# Nanobody mutations against a bacterial galactosyldiacylglycerol synthase

The surface this nanobody covers on bacterial galactosyldiacylglycerol synthase has two neighbouring parts: a patch of loop and strand around a phenylalanine, and the end of a helix carrying a methionine. The structures and outcomes here are all computed, and no binding has been measured.

Target sequence, possibly a single domain: MIKLSNKETGAFIGHISEQQLQYLIDNLVEEHDADQDYWLNRTQIETFKASGADAELVNLLEMAMGEADELEILWQHQG

Starting nanobody: EVQLLESGGGEVQPGGSLRLSCAASGFTISIGNMSWYRQAPGKQREWVSTILYTGEIDYAESVKGRFTISRDNAKNTLYLQMSSLRAEDTAVYYCATNNYEDGDFETGTNLHYWGQGTLVTVKP

The predicted pose of the binder on its target:
Amino acid sequence: MIKLSNKETGAFIGHISEQQLQYLIDNLVEEHDADQDYWLNRTQIETFKASGADAELVNLLEMAMGEADELEILWQHQG
Amino acid sequence: EVQLLESGGGEVQPGGSLRLSCAASGFTISIGNMSWYRQAPGKQREWVSTILYTGEIDYAESVKGRFTISRDNAKNTLYLQMSSLRAEDTAVYYCATNNYEDGDFETGTNLHYWGQGTLVTVKP
């Protein structure tokens, strides 16, 4: 299973499946040299919702973004 | 109307323990993600711990093994049990929640609420 965290604060976002991770890989651009972080904004979350993305994944991302307009997430294999 | 009210803060000696409470009203905590944050004087607010609506839990490395997050769904209350307290744990502690209205992703608005905070002071 994959753990998602807020890269700036360290806050636990949730655990996701390999399939949910693949969706992020397929739909987001990696930030920098690290293959395990992504930047996203509220418009991208709205696009995911409109495209019928997995509800659990969208909920995790929206909850993590909160009132901010952008979020940088870090993923890591758990265990 | 959602409200979060923290309590249980106070002064404690190093090595001591405190239990913080966050009473929620207007919102059912079992369907949301609940978090504790803290802010020491002159520092940025930092994440402490989260319990997800699924029951999954994680902690900041600085508090892992010393703090325990929990919730009591019958009392609609979030807790933070703090032990082995240190001077660097001195901060105002806040509870926070994120949830969809009525727990329905498709029809709800993403809701974000913060409490007013409770002060924890670890004395020399």

Numbering runs sequentially along each chain, without an antibody scheme. At the start, the binder's CDR2 and framework W47 gather around target F12, while CDR1 and CDR3 face the helix bearing target N59, E62 and M63. Each variant is made from, and compared with, the incumbent, meaning the best design so far.

## N33M

N33M leaves predicted binding essentially unchanged. The CDR1 asparagine rests against target M63, and methionine keeps that contact while also reaching target I13. The added hydrophobic contact brings no clear benefit, so N33 stays.

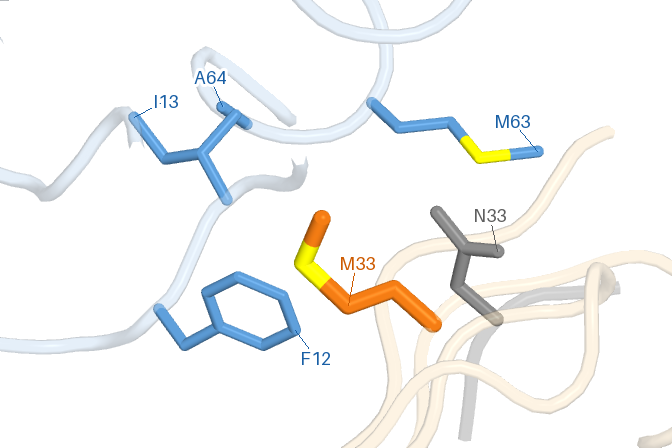
N33M is shown with the old side chain in gray, the new one in orange, and target F12, I13, M63 and A64 in blue. Each close-up shows one of several predicted models, with close polar atoms joined by dashes; the text follows the consensus of the predictions, so the two can differ.

## Y53H/D58Q/N98Y

With Y53H/D58Q/N98Y, computed binding goes down sharply. In the incumbent's CDR2, Y53 grazes target E56 and N59, while D58 forms a salt bridge with target K3 and lies against F12. In CDR3, N98 contacts target M63 and hydrogen bonds to its backbone. The variant cannot be placed reliably. Lost charge or added bulk could be responsible, but the mutations are not separated here.

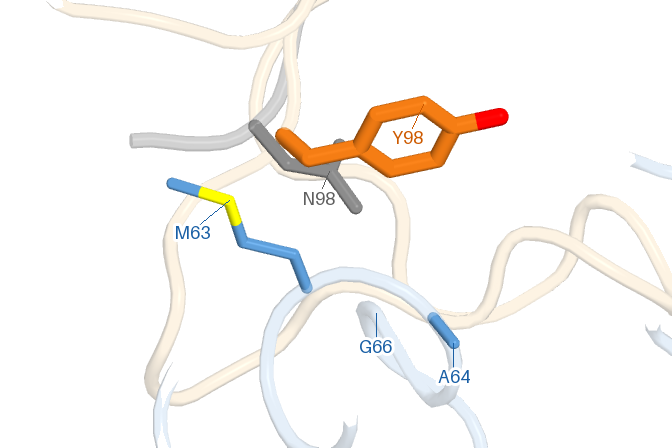
N98Y is shown near target M63, A64 and G66, with the variant laid onto the incumbent's pose.

## E56H/F105V/N110Y

E56H/F105V/N110Y is predicted to be deleterious. Binder E56 in CDR2 touches target F12 and hydrogen bonds to H15. In CDR3, F105 meets target K49 and A55, and N110 hydrogen bonds to the backbone of target E62. Both parts of the interface change at once, and without a dependable pose it is unclear which change matters.

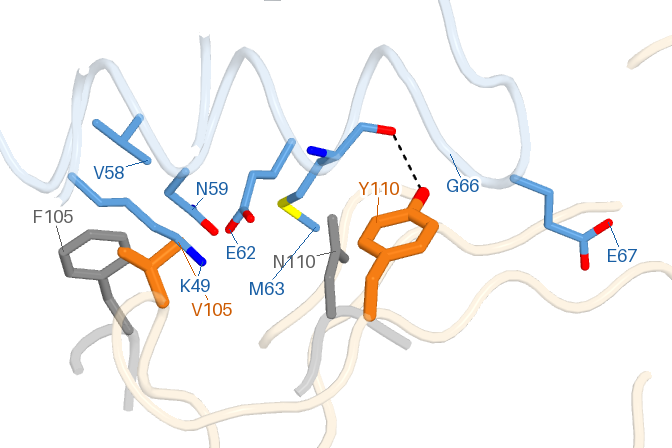
N110Y and F105V are shown with target residues including K49, N59, E62 and M63.

## L52Y

The modelled interaction gets much weaker with L52Y. This CDR2 leucine nestles against target F12 and I13, a natural hydrophobic match. The tyrosine variant has no well-defined placement, perhaps because its larger, rigid ring and polar tip do not fit there.

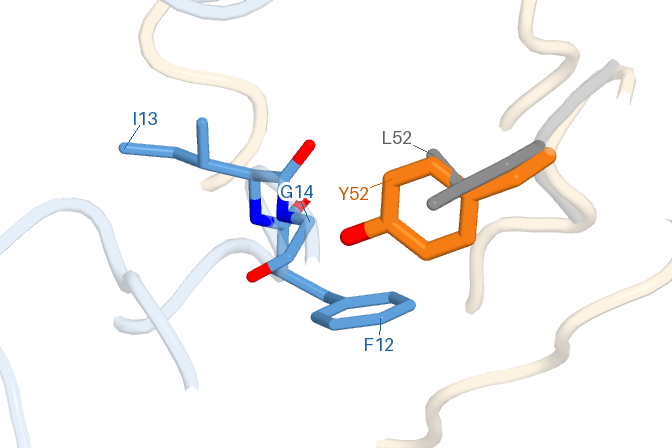
L52Y is overlaid on the incumbent's pose beside target F12, I13 and G14.

## N110L

Predicted binding is improved by N110L, which becomes the incumbent. This CDR3 position trades its hydrogen bond to the backbone of target E62 for packing against E62 and M63, while binder F105 loses contact with target A55. Covering the helix end with a nonpolar side chain seems to be worth more than the hydrogen bond.

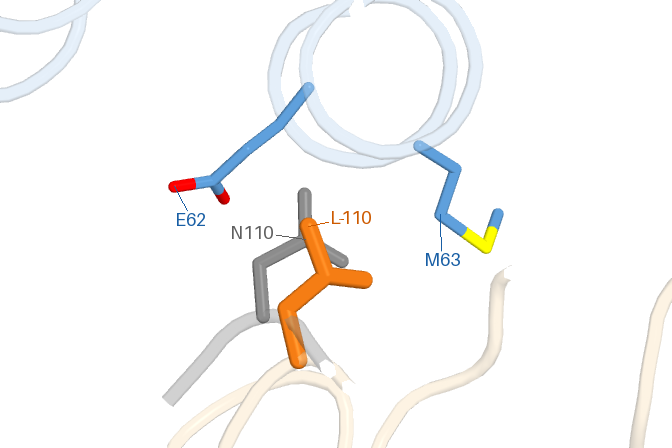
N110L is shown next to target E62 and M63.

## H112K

H112K reduces predicted binding. The CDR3 histidine lies against target G66 and E67, in the loop after the helix. Lysine keeps only E67, and binder L110 also loses its contact with target E62. A positive charge beside a glutamate looks attractive, but no salt bridge appears, and the lost packing may explain the decline.

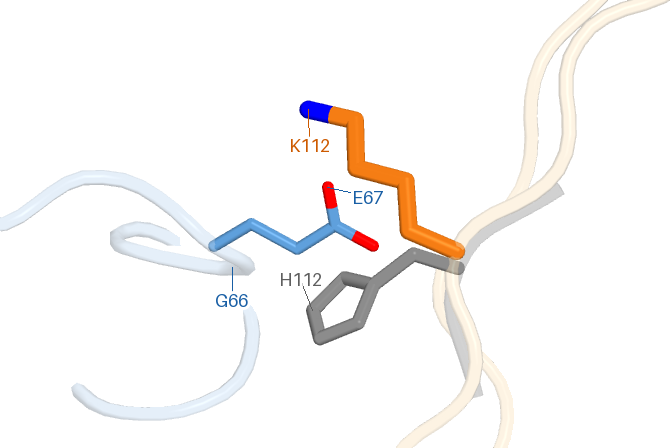
H112K is shown with target G66 and E67.

## N33G/E56L/D58M

Computed binding falls steeply for N33G/E56L/D58M. Binder N33 only brushes target M63 in this incumbent, whereas E56 hydrogen bonds to target H15 and D58 pairs with target K3, both also touching F12. No trustworthy pose emerges. Nonpolar replacements cannot reproduce those polar interactions, which is a plausible cause, though glycine may also loosen CDR1.

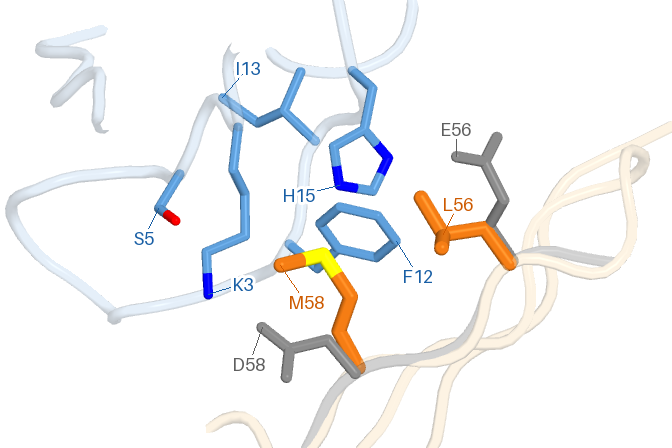
D58M and E56L are superimposed on the incumbent's pose near target K3, F12 and H15.

## T50P

T50P weakens the modelled interaction. Both threonine and proline contact target F12 from this CDR2 position, so the contacts do not explain the result. Proline restricts the backbone and removes its amide hydrogen, which might disturb the local structure.

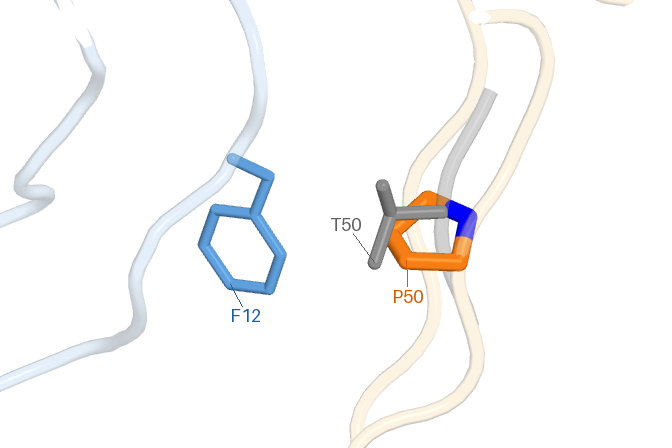
T50P is shown beside target F12.

## D58T

On its own, D58T is predicted to be strongly deleterious. Aspartate supplies the salt bridge to target K3 and leans on F12, while the neutral threonine variant cannot be positioned with confidence. The charge pair is probably important, a reading consistent with both earlier combinations that replace D58.

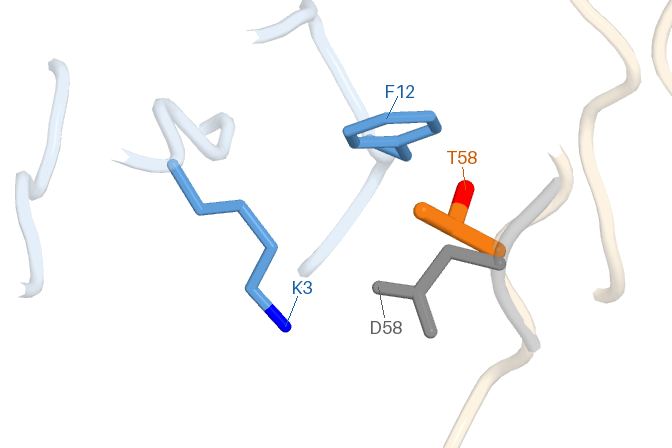
D58T is laid onto the incumbent's pose next to target K3 and F12.

## I29V/E56D/L110V

Computed binding goes up with I29V/E56D/L110V, and all three mutations pass into the new incumbent. Binder position 29 in CDR1 has no consistent target contact before or after. D56 keeps the contacts with target F12 and H15, including the H15 hydrogen bond. V110 retains target E62 and M63 and adds G66, which binder H112 gives up. This variant alone cannot assign the credit.

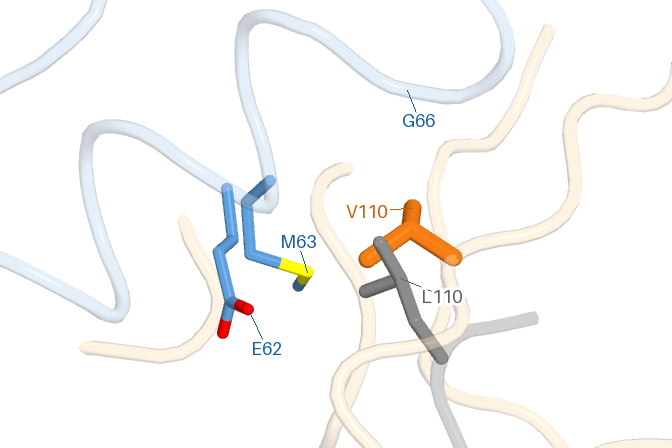
L110V is shown with target E62, M63 and G66.

## V110L

Restoring leucine with V110L reduces predicted binding. It still meets target E62 and M63 but misses G66. Binder Y53 also loses target M63, and binder N98 exchanges its hydrogen bond to the M63 backbone for packing. Valine therefore helps in its own right and stays, probably because its compact shape seats better at the helix end.

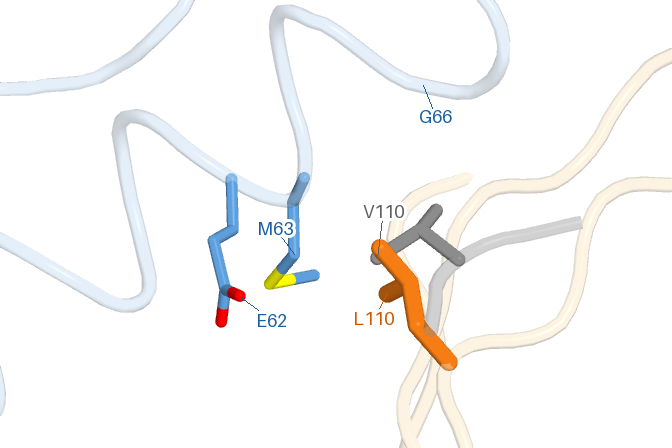
V110L is shown against target E62, M63 and G66.

## D56E

The reversal D56E makes the modelled interaction weaker. Glutamate still touches target F12 and hydrogen bonds to H15, but no longer packs against that histidine. A new hydrogen bond from binder Y100 to the backbone of target N59 does not compensate. Since the charge is the same, the shorter reach of aspartate seems to be its advantage, and D56 is kept.

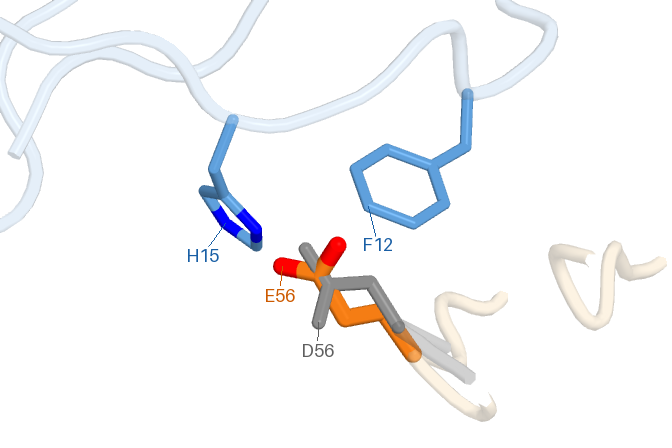
D56E is shown alongside target F12 and H15.

## T50L/N99W/Y100H

Predicted binding is greatly reduced by T50L/N99W/Y100H. In the incumbent, T50 touches target F12 and CDR3 residue N99 skims target M63. Binder Y100 lies across target N59, E62 and M63, hydrogen bonding to N59 and E62. The variant's placement is uncertain. Losing the tyrosine could be costly, but so could crowding from the larger residues at 50 and 99.

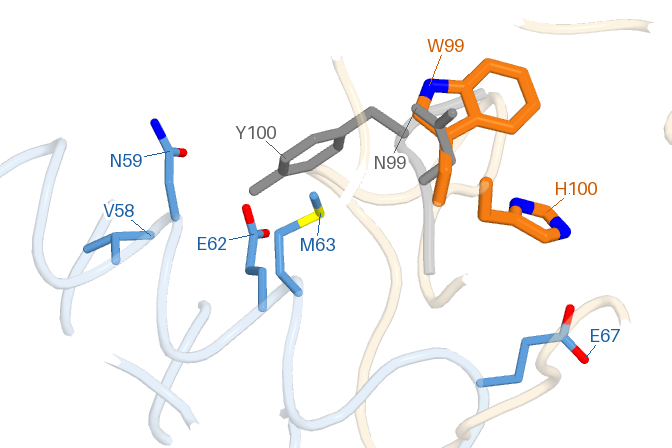
Y100H and N99W are overlaid on the incumbent's pose near target N59, E62, M63 and E67.

## N33W/Y100I/V110L

N33W/Y100I/V110L sends computed binding far down. W33 keeps the contact with target M63. I100 also touches M63, but loses the tyrosine's packing and hydrogen bonds with target N59 and E62. L110 holds target M63 and G66 without E62, and binder Y53 comes away from M63. Binder K64 no longer sits near the like charge of target K3, but that does not rescue the variant.

V110L alone already lowers predicted binding. The larger drop here may reflect the missing tyrosine, although N33W cannot be excluded.

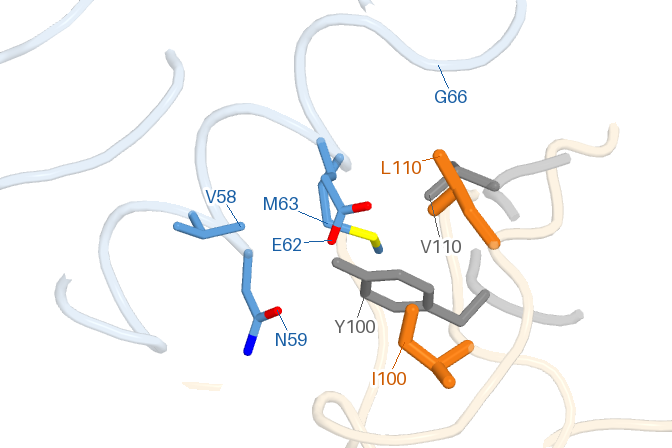
V110L and Y100I are shown with target V58, N59, E62, M63 and G66.

## N99F

N99F is predicted to be beneficial and becomes the incumbent. Asparagine and phenylalanine both make only glancing contact with target M63, so the contacts offer no explanation. The ring might help shape CDR3, but that is conjecture.

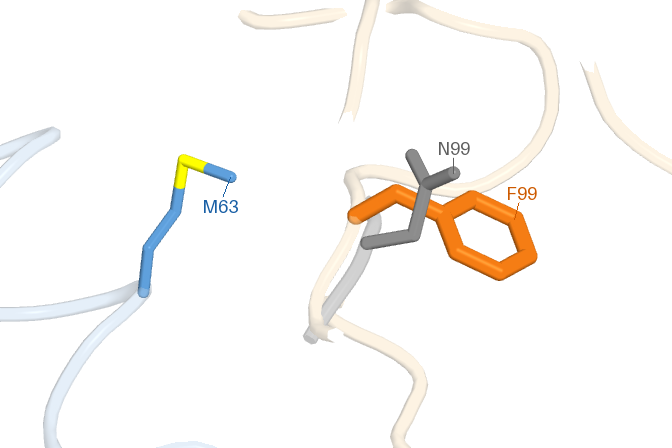
N99F is shown near target M63.

## N98S

The prediction for N98S is roughly neutral. In this incumbent, N98 only grazes target M63 and G66, whereas serine sits against M63 and hydrogen bonds to its backbone. Meanwhile, binder D56 loses its packing against target H15. The changes may offset each other, and N98 is retained.

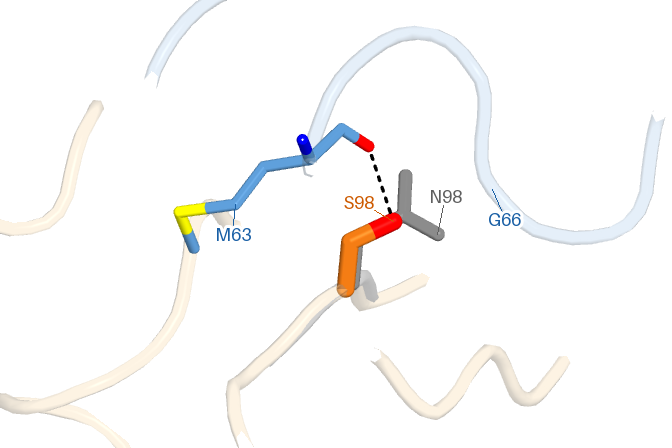
N98S is shown beside target M63 and G66.

## L52H

With L52H, the modelled interaction becomes far weaker and the incumbent stands. Leucine's contacts with target F12 and I13 disappear, and histidine meets target L60 instead. Together with L52Y, this suggests that the site suits an aliphatic side chain better than a ring bearing polar atoms.

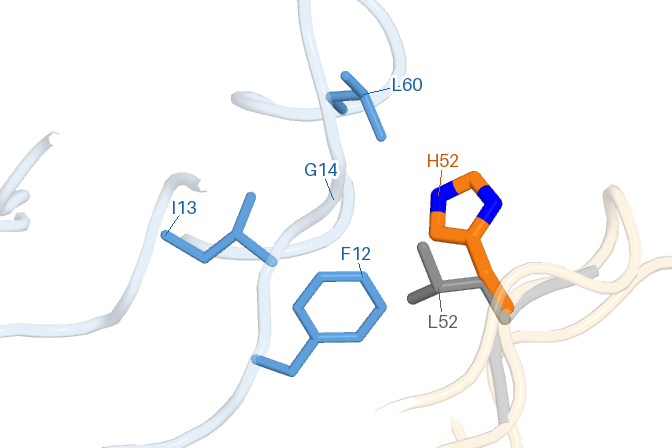
L52H is shown with target F12, I13, G14 and L60.

## I29V/E56D/N99F/N110V: what this target wants

The best design overall carries I29V/E56D/N99F/N110V relative to the start. Its predicted binding is much improved, and its interface is modelled with confidence.

Final nanobody: EVQLLESGGGEVQPGGSLRLSCAASGFTVSIGNMSWYRQAPGKQREWVSTILYTGDIDYAESVKGRFTISRDNAKNTLYLQMSSLRAEDTAVYYCATNFYEDGDFETGTVLHYWGQGTLVTVKP

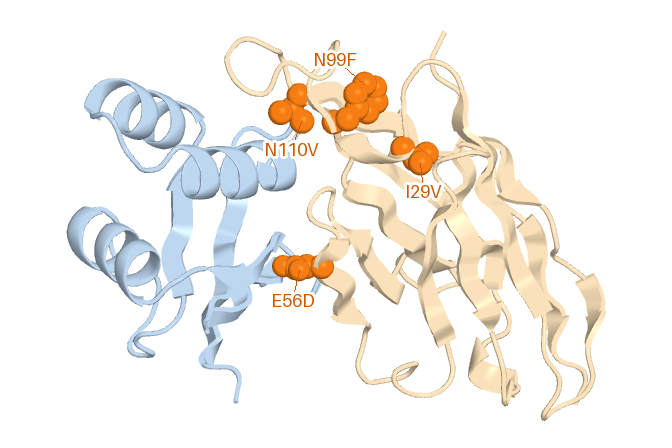
The final complex is shown with the target in pale blue, the binder in pale orange, and side chains that differ from the start as orange spheres.

Around target F12, the predictions favor hydrophobic packing bordered by short acidic side chains. Binder L52 covers target F12 and I13, supported at F12 by W47 and T50. Binder D58 pairs with target K3, and D56 hydrogen bonds to target H15.

Along the helix, they favor a compact nonpolar residue at binder position 110, with valine ahead of leucine and leucine ahead of asparagine. Binder Y100 offers both a ring and hydrogen bonds to target N59 and E62, though it is only ever replaced in combinations. Phenylalanine is preferred at binder position 99 for unclear reasons, and the contribution of V29 is unknown.

The predictions argue against tyrosine or histidine at binder position 52, loss of the aspartate at 58, proline at 50 and lysine at 112. Extra contact alone, as with N33M or N98S, is not enough to raise computed binding.